The starting design was a 114-residue nanobody directed at a plasmid stabilization system protein from Leptonema illini. Nothing was tested at the bench, so all structures and effects on binding are computed predictions.

Target sequence, possibly one domain of the protein: MKRYKFGEHARQELILTTKGYRAISASLSRRFVKEFQATLSTIRQFPEIGVQSYGGAQKFHLDVFKYTIVYIVLDDIVHIVAVAPQRKKPGYWKDRLRNIHQ

Starting nanobody: QVQLVETGGGLVQPGGSLRLSCTASGFTLGSYTTTWYRQAPGKQRELVAVIASRTGITNYTDSVRGRFTISRDNTKNMVYLQMNSLKPEDTAVYYCNVIGNDSWGQGTQVTVSS

Modelled complex:
């Protein structure tokens, strides 16, 4: 299972999304976090499961919640580039790839 | 609450084949990324194979790659695990699940022994 790191923007997206669901209910927030964690675990075990995208990044959808994990594998580390709402402009995260060499 | 049901396990000689089936009532398996896990006695449950919900992209743990094939039949609401070239190391209880579901079925026993 590969190690992983959150990019700064992806971390903020996860925090804000989780807070947004918590404001609706604690139960909804826990369900989102559970699905996110299970999806991330699948990516870490099988990094090639995602759809290829810009700049070597890959995308993998959550099934219930309308979010996509955008990630790139560099140096055997899964770098989380975005926790993207499906309604957001495709590729809005592209500029974040410049920061991955950290 | 909907549960997943695993069938198709059994006793088989090394080199043999089995096909496991995963079904559910109350929801559509094809809408979810579906996984097969296995658990040998005294060991942790391990992920074996995955099929992605929308794309159908598959992947496998290294120990089964080339021998096992996960597939989906949406008309029957089923996911399968075709297991070929079985080895004693494949002996385990096999479970299917979907991402985000906390409920596990009873599993199906696969025993590979001469």
């Amino acid at each position: 299972m590969k190690r992983y790191k959150f990019g700064e923007h992806a971390r903020q997206e996860l925090i804000l999304t989780t807070k947004g669901y918590r404001a609706i209910s604690a139960s909804l927030s826990r369900r989102f976090v559970k699905e996110f964690q299970a999806t991330l675990s699948t990516i870490r075990q099988f990094p090639e499961i995602g759809v290829q995208s810009y700049g070597g990044a890959q995308k993998f959808h959550l099934d219930v919640f309308k979010y996509t994990i955008v990630y790139i594998v560099l140096d055997d580390i899964v770098h989380i580039v975005a926790v993207a709402p499906q309604r957001k402009k495709p590729g809005y995260w592209k500029d974040r790839l410049r920061n991955i060499h950290q | 609450q909907v549960q997943l049901v695993e069938t198709g396990g059994g006793l088989v000689q090394p080199g043999g084949s089995l096909r496991l089936s995963c079904t559910a009532s109350g929801f559509t398996l094809g809408s979810y990324t579906t996984t097969w896990y296995r658990q040998a006695p005294g060991k942790q449950r391990e992920l074996v194979a995955v099929i992605a919900s929308r794309t159908g992209i598959t992947n496998y743990t290294d120990s089964v790659r080339g021998r096992f094939t996960i597939s989906r039949d949406n008309t029957k609401n089923m996911v399968y695990l075709q297991m070929n070239s079985l080895k004693p190391e494949d002996t385990a209880v096999y479970y299917c699940n979907v991402i985000g579901n906390d409920s596990w079925g009873q599993g199906t026993q696969v025993t590979v022994s001469s």

Residues are numbered sequentially along each chain, without an antibody numbering scheme. In the starting complex, the binder's CDR2 residues V50, A52, T55, I57 and N59 covered a hydrophobic patch formed by target F46, I49, V51 and F60. Binder framework residue L47 also leaned on target F46.

Target D63 was a polar focus, touched by the binder's Y32 and hydrogen-bonded to its S53 and the backbone of its T33. In CDR3, binder I99 rested against the helical target residues A38, T39 and T42, while binder D102 formed a salt bridge with target K34. Each mutant was compared with its parent, the best design up to that point.

## Mutant 1: I57P

I57P replaced a CDR2 isoleucine that lay against target I49 and V51. The mutant was predicted to perform worse against the target than the parent and was dropped. Proline made no lasting target contact, and binder T33 and A52 lost their packing on target F60 and I49, respectively. T33 gained a hydrogen bond to target D63, but this apparently could not repay the lost hydrophobic contact.

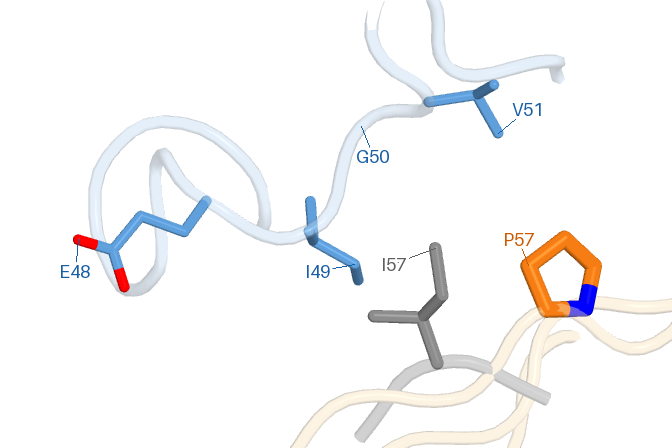
I57P beside target E48, I49, G50 and V51, with the old side chain in gray, the new one in orange and target residues in blue. In every panel, a dashed line is a polar contact in that particular model; the text follows the consensus of the predictions, so the two can differ.

## Mutant 2: G100A

G100A added a methyl group to a CDR3 glycine that only grazed target K34 and A38. Predicted binding was higher, and this mutant became the parent. The alanine settled against target K34 and E35. It probably filled a small space beside the helix, and may also have made the loop less flexible.

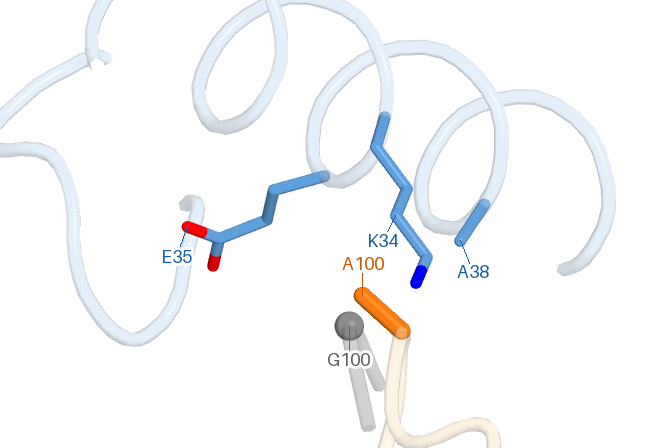
G100A with target K34, E35 and A38.

## Mutant 3: A52G

A52G removed the CDR2 methyl group that touched target I49 and F60. The takeaway was that modelled binding deteriorated sharply, so the parent stayed. Glycine held neither contact, although binder T33 gained a hydrogen bond to target D63. The likely cost was a gap in the hydrophobic interface, perhaps compounded by a looser backbone.

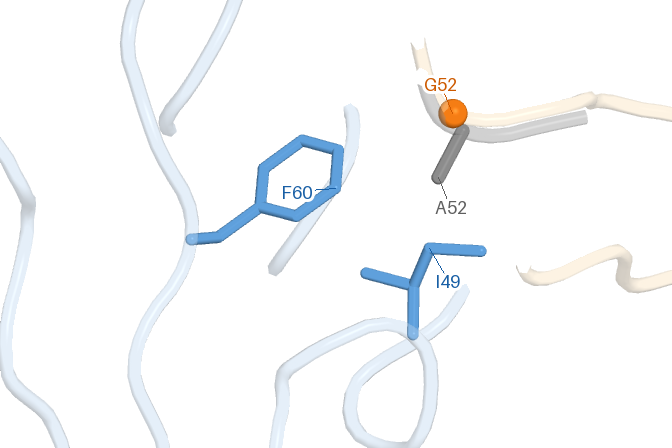
A52G with target I49 and F60.

## Mutant 4: S31R

S31R put a long, positive side chain in place of a CDR1 serine that scarcely reached target D63. The model suggested that affinity remained about where it had been, and the substitution was not kept. Arginine was just as marginal and formed no salt bridge, suggesting that this position was poorly placed to use the nearby negative charge.

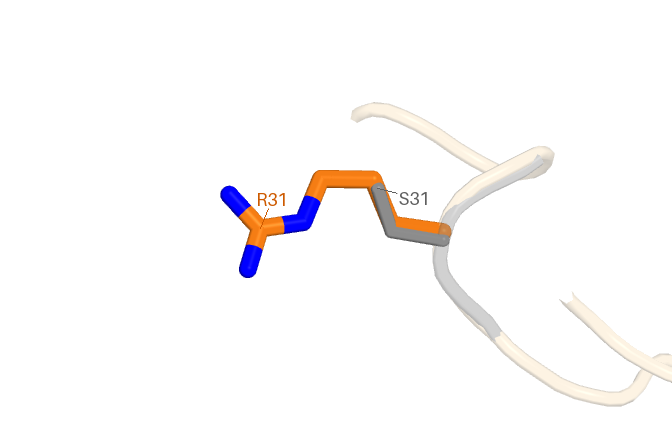
S31R, with no target residue close enough to be drawn.

## Mutant 5: Y32N

Y32N exchanged the CDR1 tyrosine resting on target D63 for a smaller, neutral amide. Introduced into the parent, it was a setback for predicted binding and was discarded. Asparagine still touched target D63, so the contacts did not explain the decline. The ring may have covered more surface or helped support the loop.

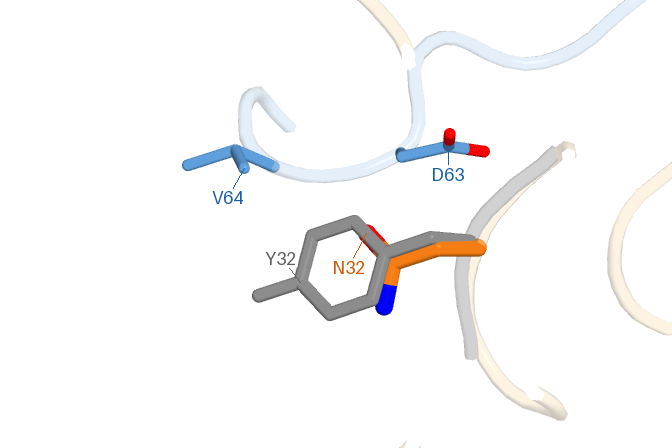
Y32N with target D63 and V64.

## Mutant 6: T33L

T33L replaced the CDR1 threonine that contacted target F60 and hydrogen-bonded through its backbone to target D63. It made computed binding much weaker, and threonine was retained. The mutant could not be placed reliably on the target, leaving its contacts unknown. Leucine may have been too bulky here, and it also lacked the hydroxyl that could suit an acidic neighbour.

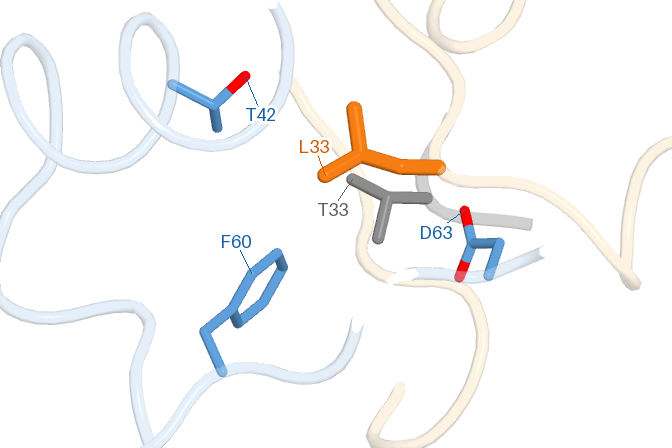
T33L with target T42, F60 and D63.

## Mutant 7: T58Y

T58Y introduced an aromatic ring at a CDR2 threonine that only brushed target I49. Against the target, the mutant was predicted to perform on par with the parent, which stayed in place. Tyrosine engaged target I49 no more than threonine had, so its added bulk probably lay outside the interface.

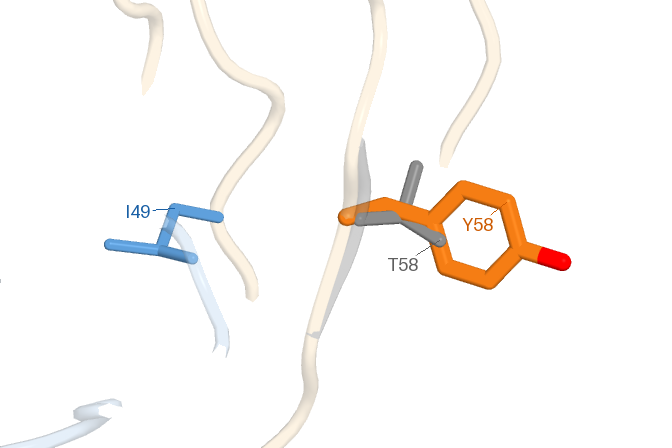
T58Y with target I49.

## Mutant 8: T55F

T55F enlarged the CDR2 residue that sat against target V51. For this substitution, predicted binding was far lower, and it was not carried forward. Phenylalanine still met target V51 and binder T33 gained a hydrogen bond to target D63, but binder A52 lost contact with target I49. Accommodating the ring may have shifted CDR2 out of its close fit on the hydrophobic patch.

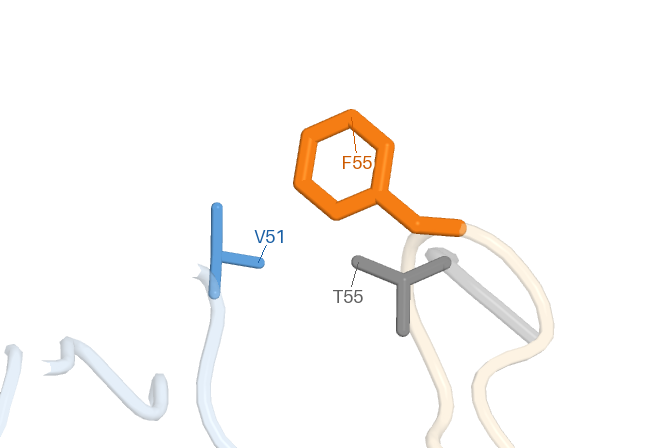
T55F with target V51.

## Mutant 9: T55P

T55P placed proline at the same threonine next to target V51. Here the takeaway was a steep deterioration in modelled binding, and the parent was unchanged. Proline had no stable target contact, and packing was lost between binder Y32 and target D63 and between binder A52 and target I49.

Binder T33 gained a hydrogen bond to target D63, binder D102 packed against target K34, and binder R54 no longer sat near the like charge of target K66. Such scattered changes suggested that proline's constrained backbone had altered how the loops sat, at a cost these gains could not offset.

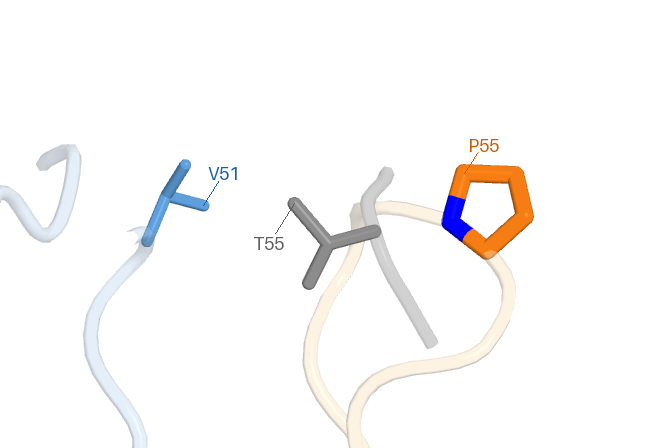
T55P with target V51.

## Mutant 10: I57V

I57V trimmed one carbon from the CDR2 isoleucine, which in this parent contacted target I49. The model put affinity lower than before, so isoleucine stayed. Valine kept that contact, leaving no lost partner to explain the result. Together with the proline mutant, it suggested that the site favored isoleucine's fuller hydrophobic reach.

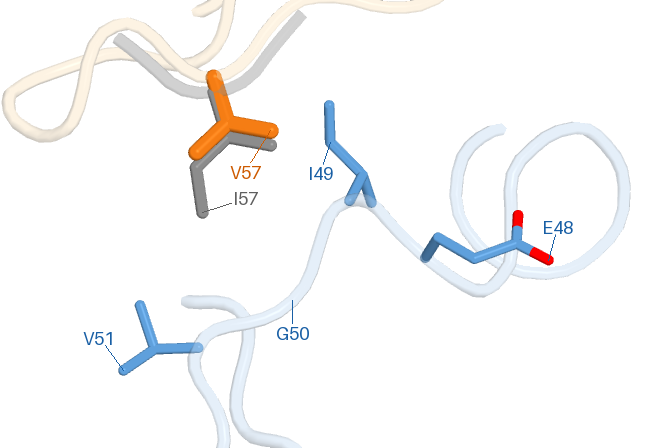
I57V with target E48, I49, G50 and V51.

## Mutant 11: Y32R

Y32R put a positive charge where the CDR1 tyrosine lay against target D63. In this binder it was an improvement for predicted binding, and the parent became G100A+Y32R. Arginine preserved the packing and added a salt bridge to target D63. Binder T33 also gained a hydrogen bond to that aspartate, and binder R54 was no longer close to target K66.

Charge pairing was the likeliest reason, since neutral asparagine had fared worse than tyrosine here. The extra T33 bond was a weaker explanation, having also appeared in several poorer mutants.

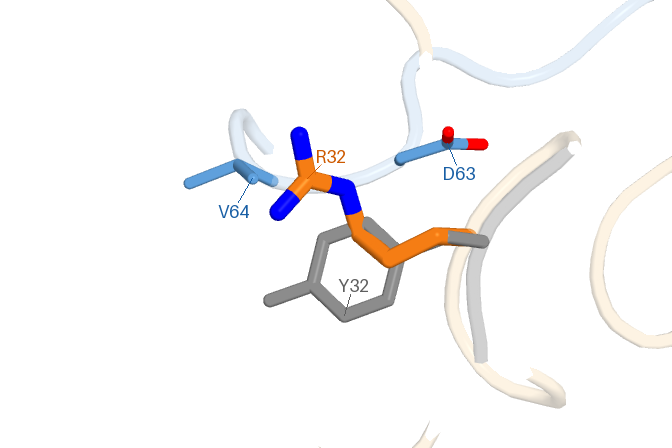
Y32R with target D63 and V64.

## Mutant 12: N59Q

N59Q lengthened the CDR2 amide that touched target F46 by one methylene. It made predicted binding stronger, and G100A+Y32R+N59Q became the parent. Glutamine kept the contact with target F46 and reached target E48 and I49, while binder framework residue T61 also came against F46. The extra length probably let the binder cover more of this target loop.

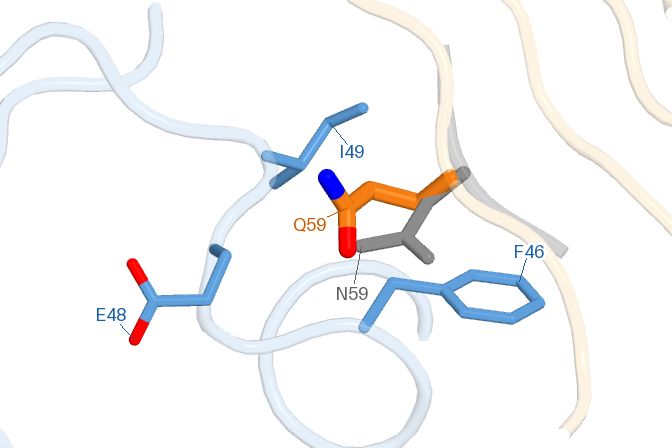
N59Q with target F46, E48 and I49.

## Mutant 13: D102S

D102S removed the CDR3 charge that formed a salt bridge with target K34. The mutant performed about as well as the parent in the prediction and was not adopted. Serine hydrogen-bonded to the same lysine, suggesting that a neutral polar partner could serve about as well as an acidic one.

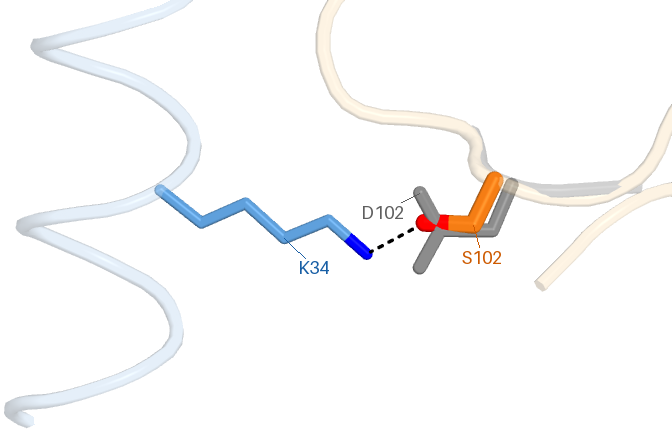
D102S with target K34.

## Mutant 14: S53F

S53F swapped the CDR2 serine hydrogen-bonded to target D63 for a large nonpolar residue. Computed binding was steady, and the parent was retained. Phenylalanine lay against target D63 without the hydrogen bond. Binder R32 gained contact with target V64, and binder I99 with target T39 and D63, while binder I57 lost target V51. The gains and losses may have roughly cancelled.

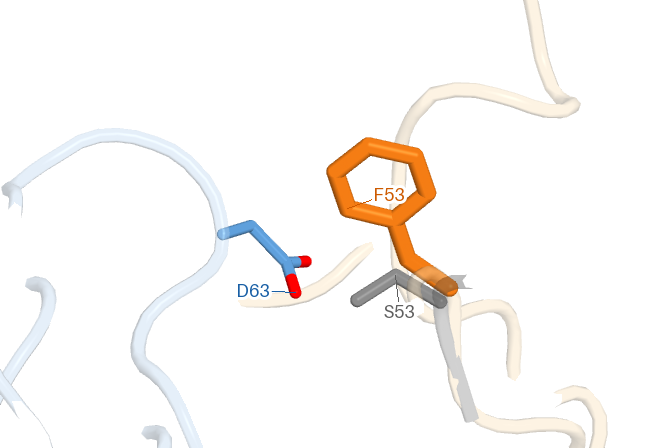
S53F with target D63.

## Mutant 15: S53T

S53T added a methyl group to that serine while keeping a hydroxyl at the position that had bonded to target D63. The upshot was that predicted binding held steady, so serine stayed. Threonine made only glancing contact with target D63, and binder R32 picked up target V64. Both substitutions at position 53 had given up the hydrogen bond without a clear penalty, implying that it was dispensable.

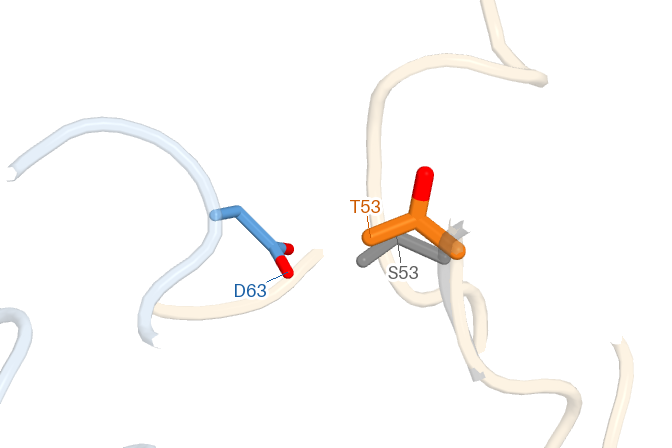
S53T with target D63.

## Mutant 16: R54Y

R54Y removed a CDR2 arginine that, in this parent, again lay near the positive charge of target K66. The model left affinity essentially where it was, and the substitution was set aside. Tyrosine ended the like-charge pairing but found no consistent target contact. Any repulsion had probably been mild, perhaps because solvent screened it.

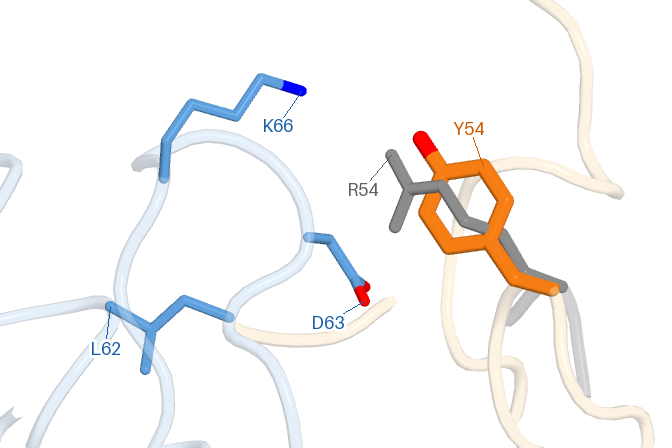
R54Y with target L62, D63 and K66.

## Mutant 17: Q59K

Q59K placed a positive charge at the CDR2 glutamine spanning target F46, E48 and I49. It was a neutral change for predicted binding, and glutamine was kept. Lysine preserved those contacts and added a salt bridge to target E48, while binder I57 lost contact with target V51. That loss may have offset the bridge, or reach may simply have mattered more than charge here.

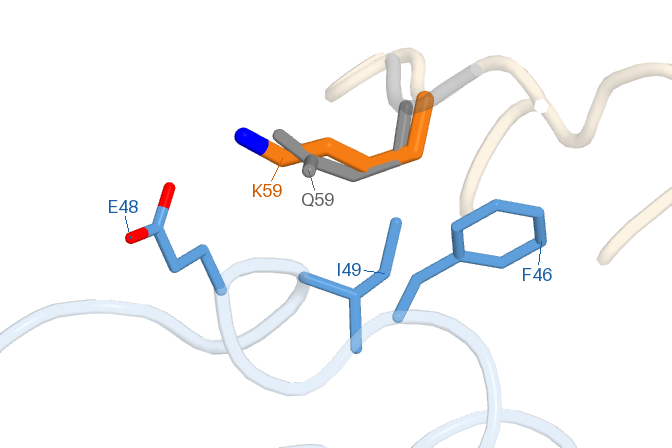
Q59K with target F46, E48 and I49.

## The resulting design and the target's preferences

The best design overall was Y32R+N59Q+G100A, with one substitution in each CDR. It was predicted to bind far better than the starting nanobody, and its interface was modelled with confidence.

Final sequence: QVQLVETGGGLVQPGGSLRLSCTASGFTLGSRTTTWYRQAPGKQRELVAVIASRTGITQYTDSVRGRFTISRDNTKNMVYLQMNSLKPEDTAVYYCNVIANDSWGQGTQVTVSS

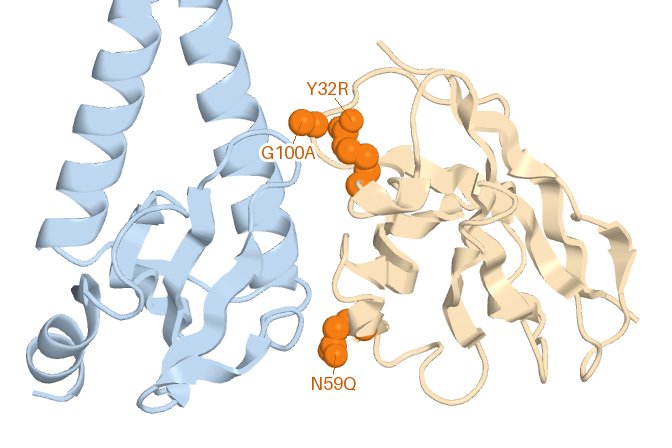
The whole final complex, with the target in pale blue, the binder in pale orange and the side chains of Y32R+N59Q+G100A as orange spheres.

The predictions favored a close fit over the hydrophobic patch of target F46, I49, V51 and F60. On the binder, that meant a small alanine at 52, a full-length isoleucine at 57, threonine at 55 and a long side chain, glutamine or lysine, at 59. Binder L47, V50 and T61 also contacted this patch, but were never varied.

At target D63, the predictions preferred a positive arginine at binder position 32 beside a small, hydrogen-bonding threonine at 33. Along the helix bearing target K34 and E35, they favored alanine over glycine at binder position 100 and accepted either aspartate or serine at 102. Binder I99 touched target A38 but went untested. The substitutions tried at binder positions 31, 53, 54 and 58 made little predicted difference.

The changes to avoid in the binder, according to the predictions, were above all glycine at 52, leucine at 33, and phenylalanine or proline at 55, followed by valine or proline at 57 and asparagine at 32. Added charge paid off only at position 32, and the other modelled gains each came from a single extra carbon where the target was already within reach.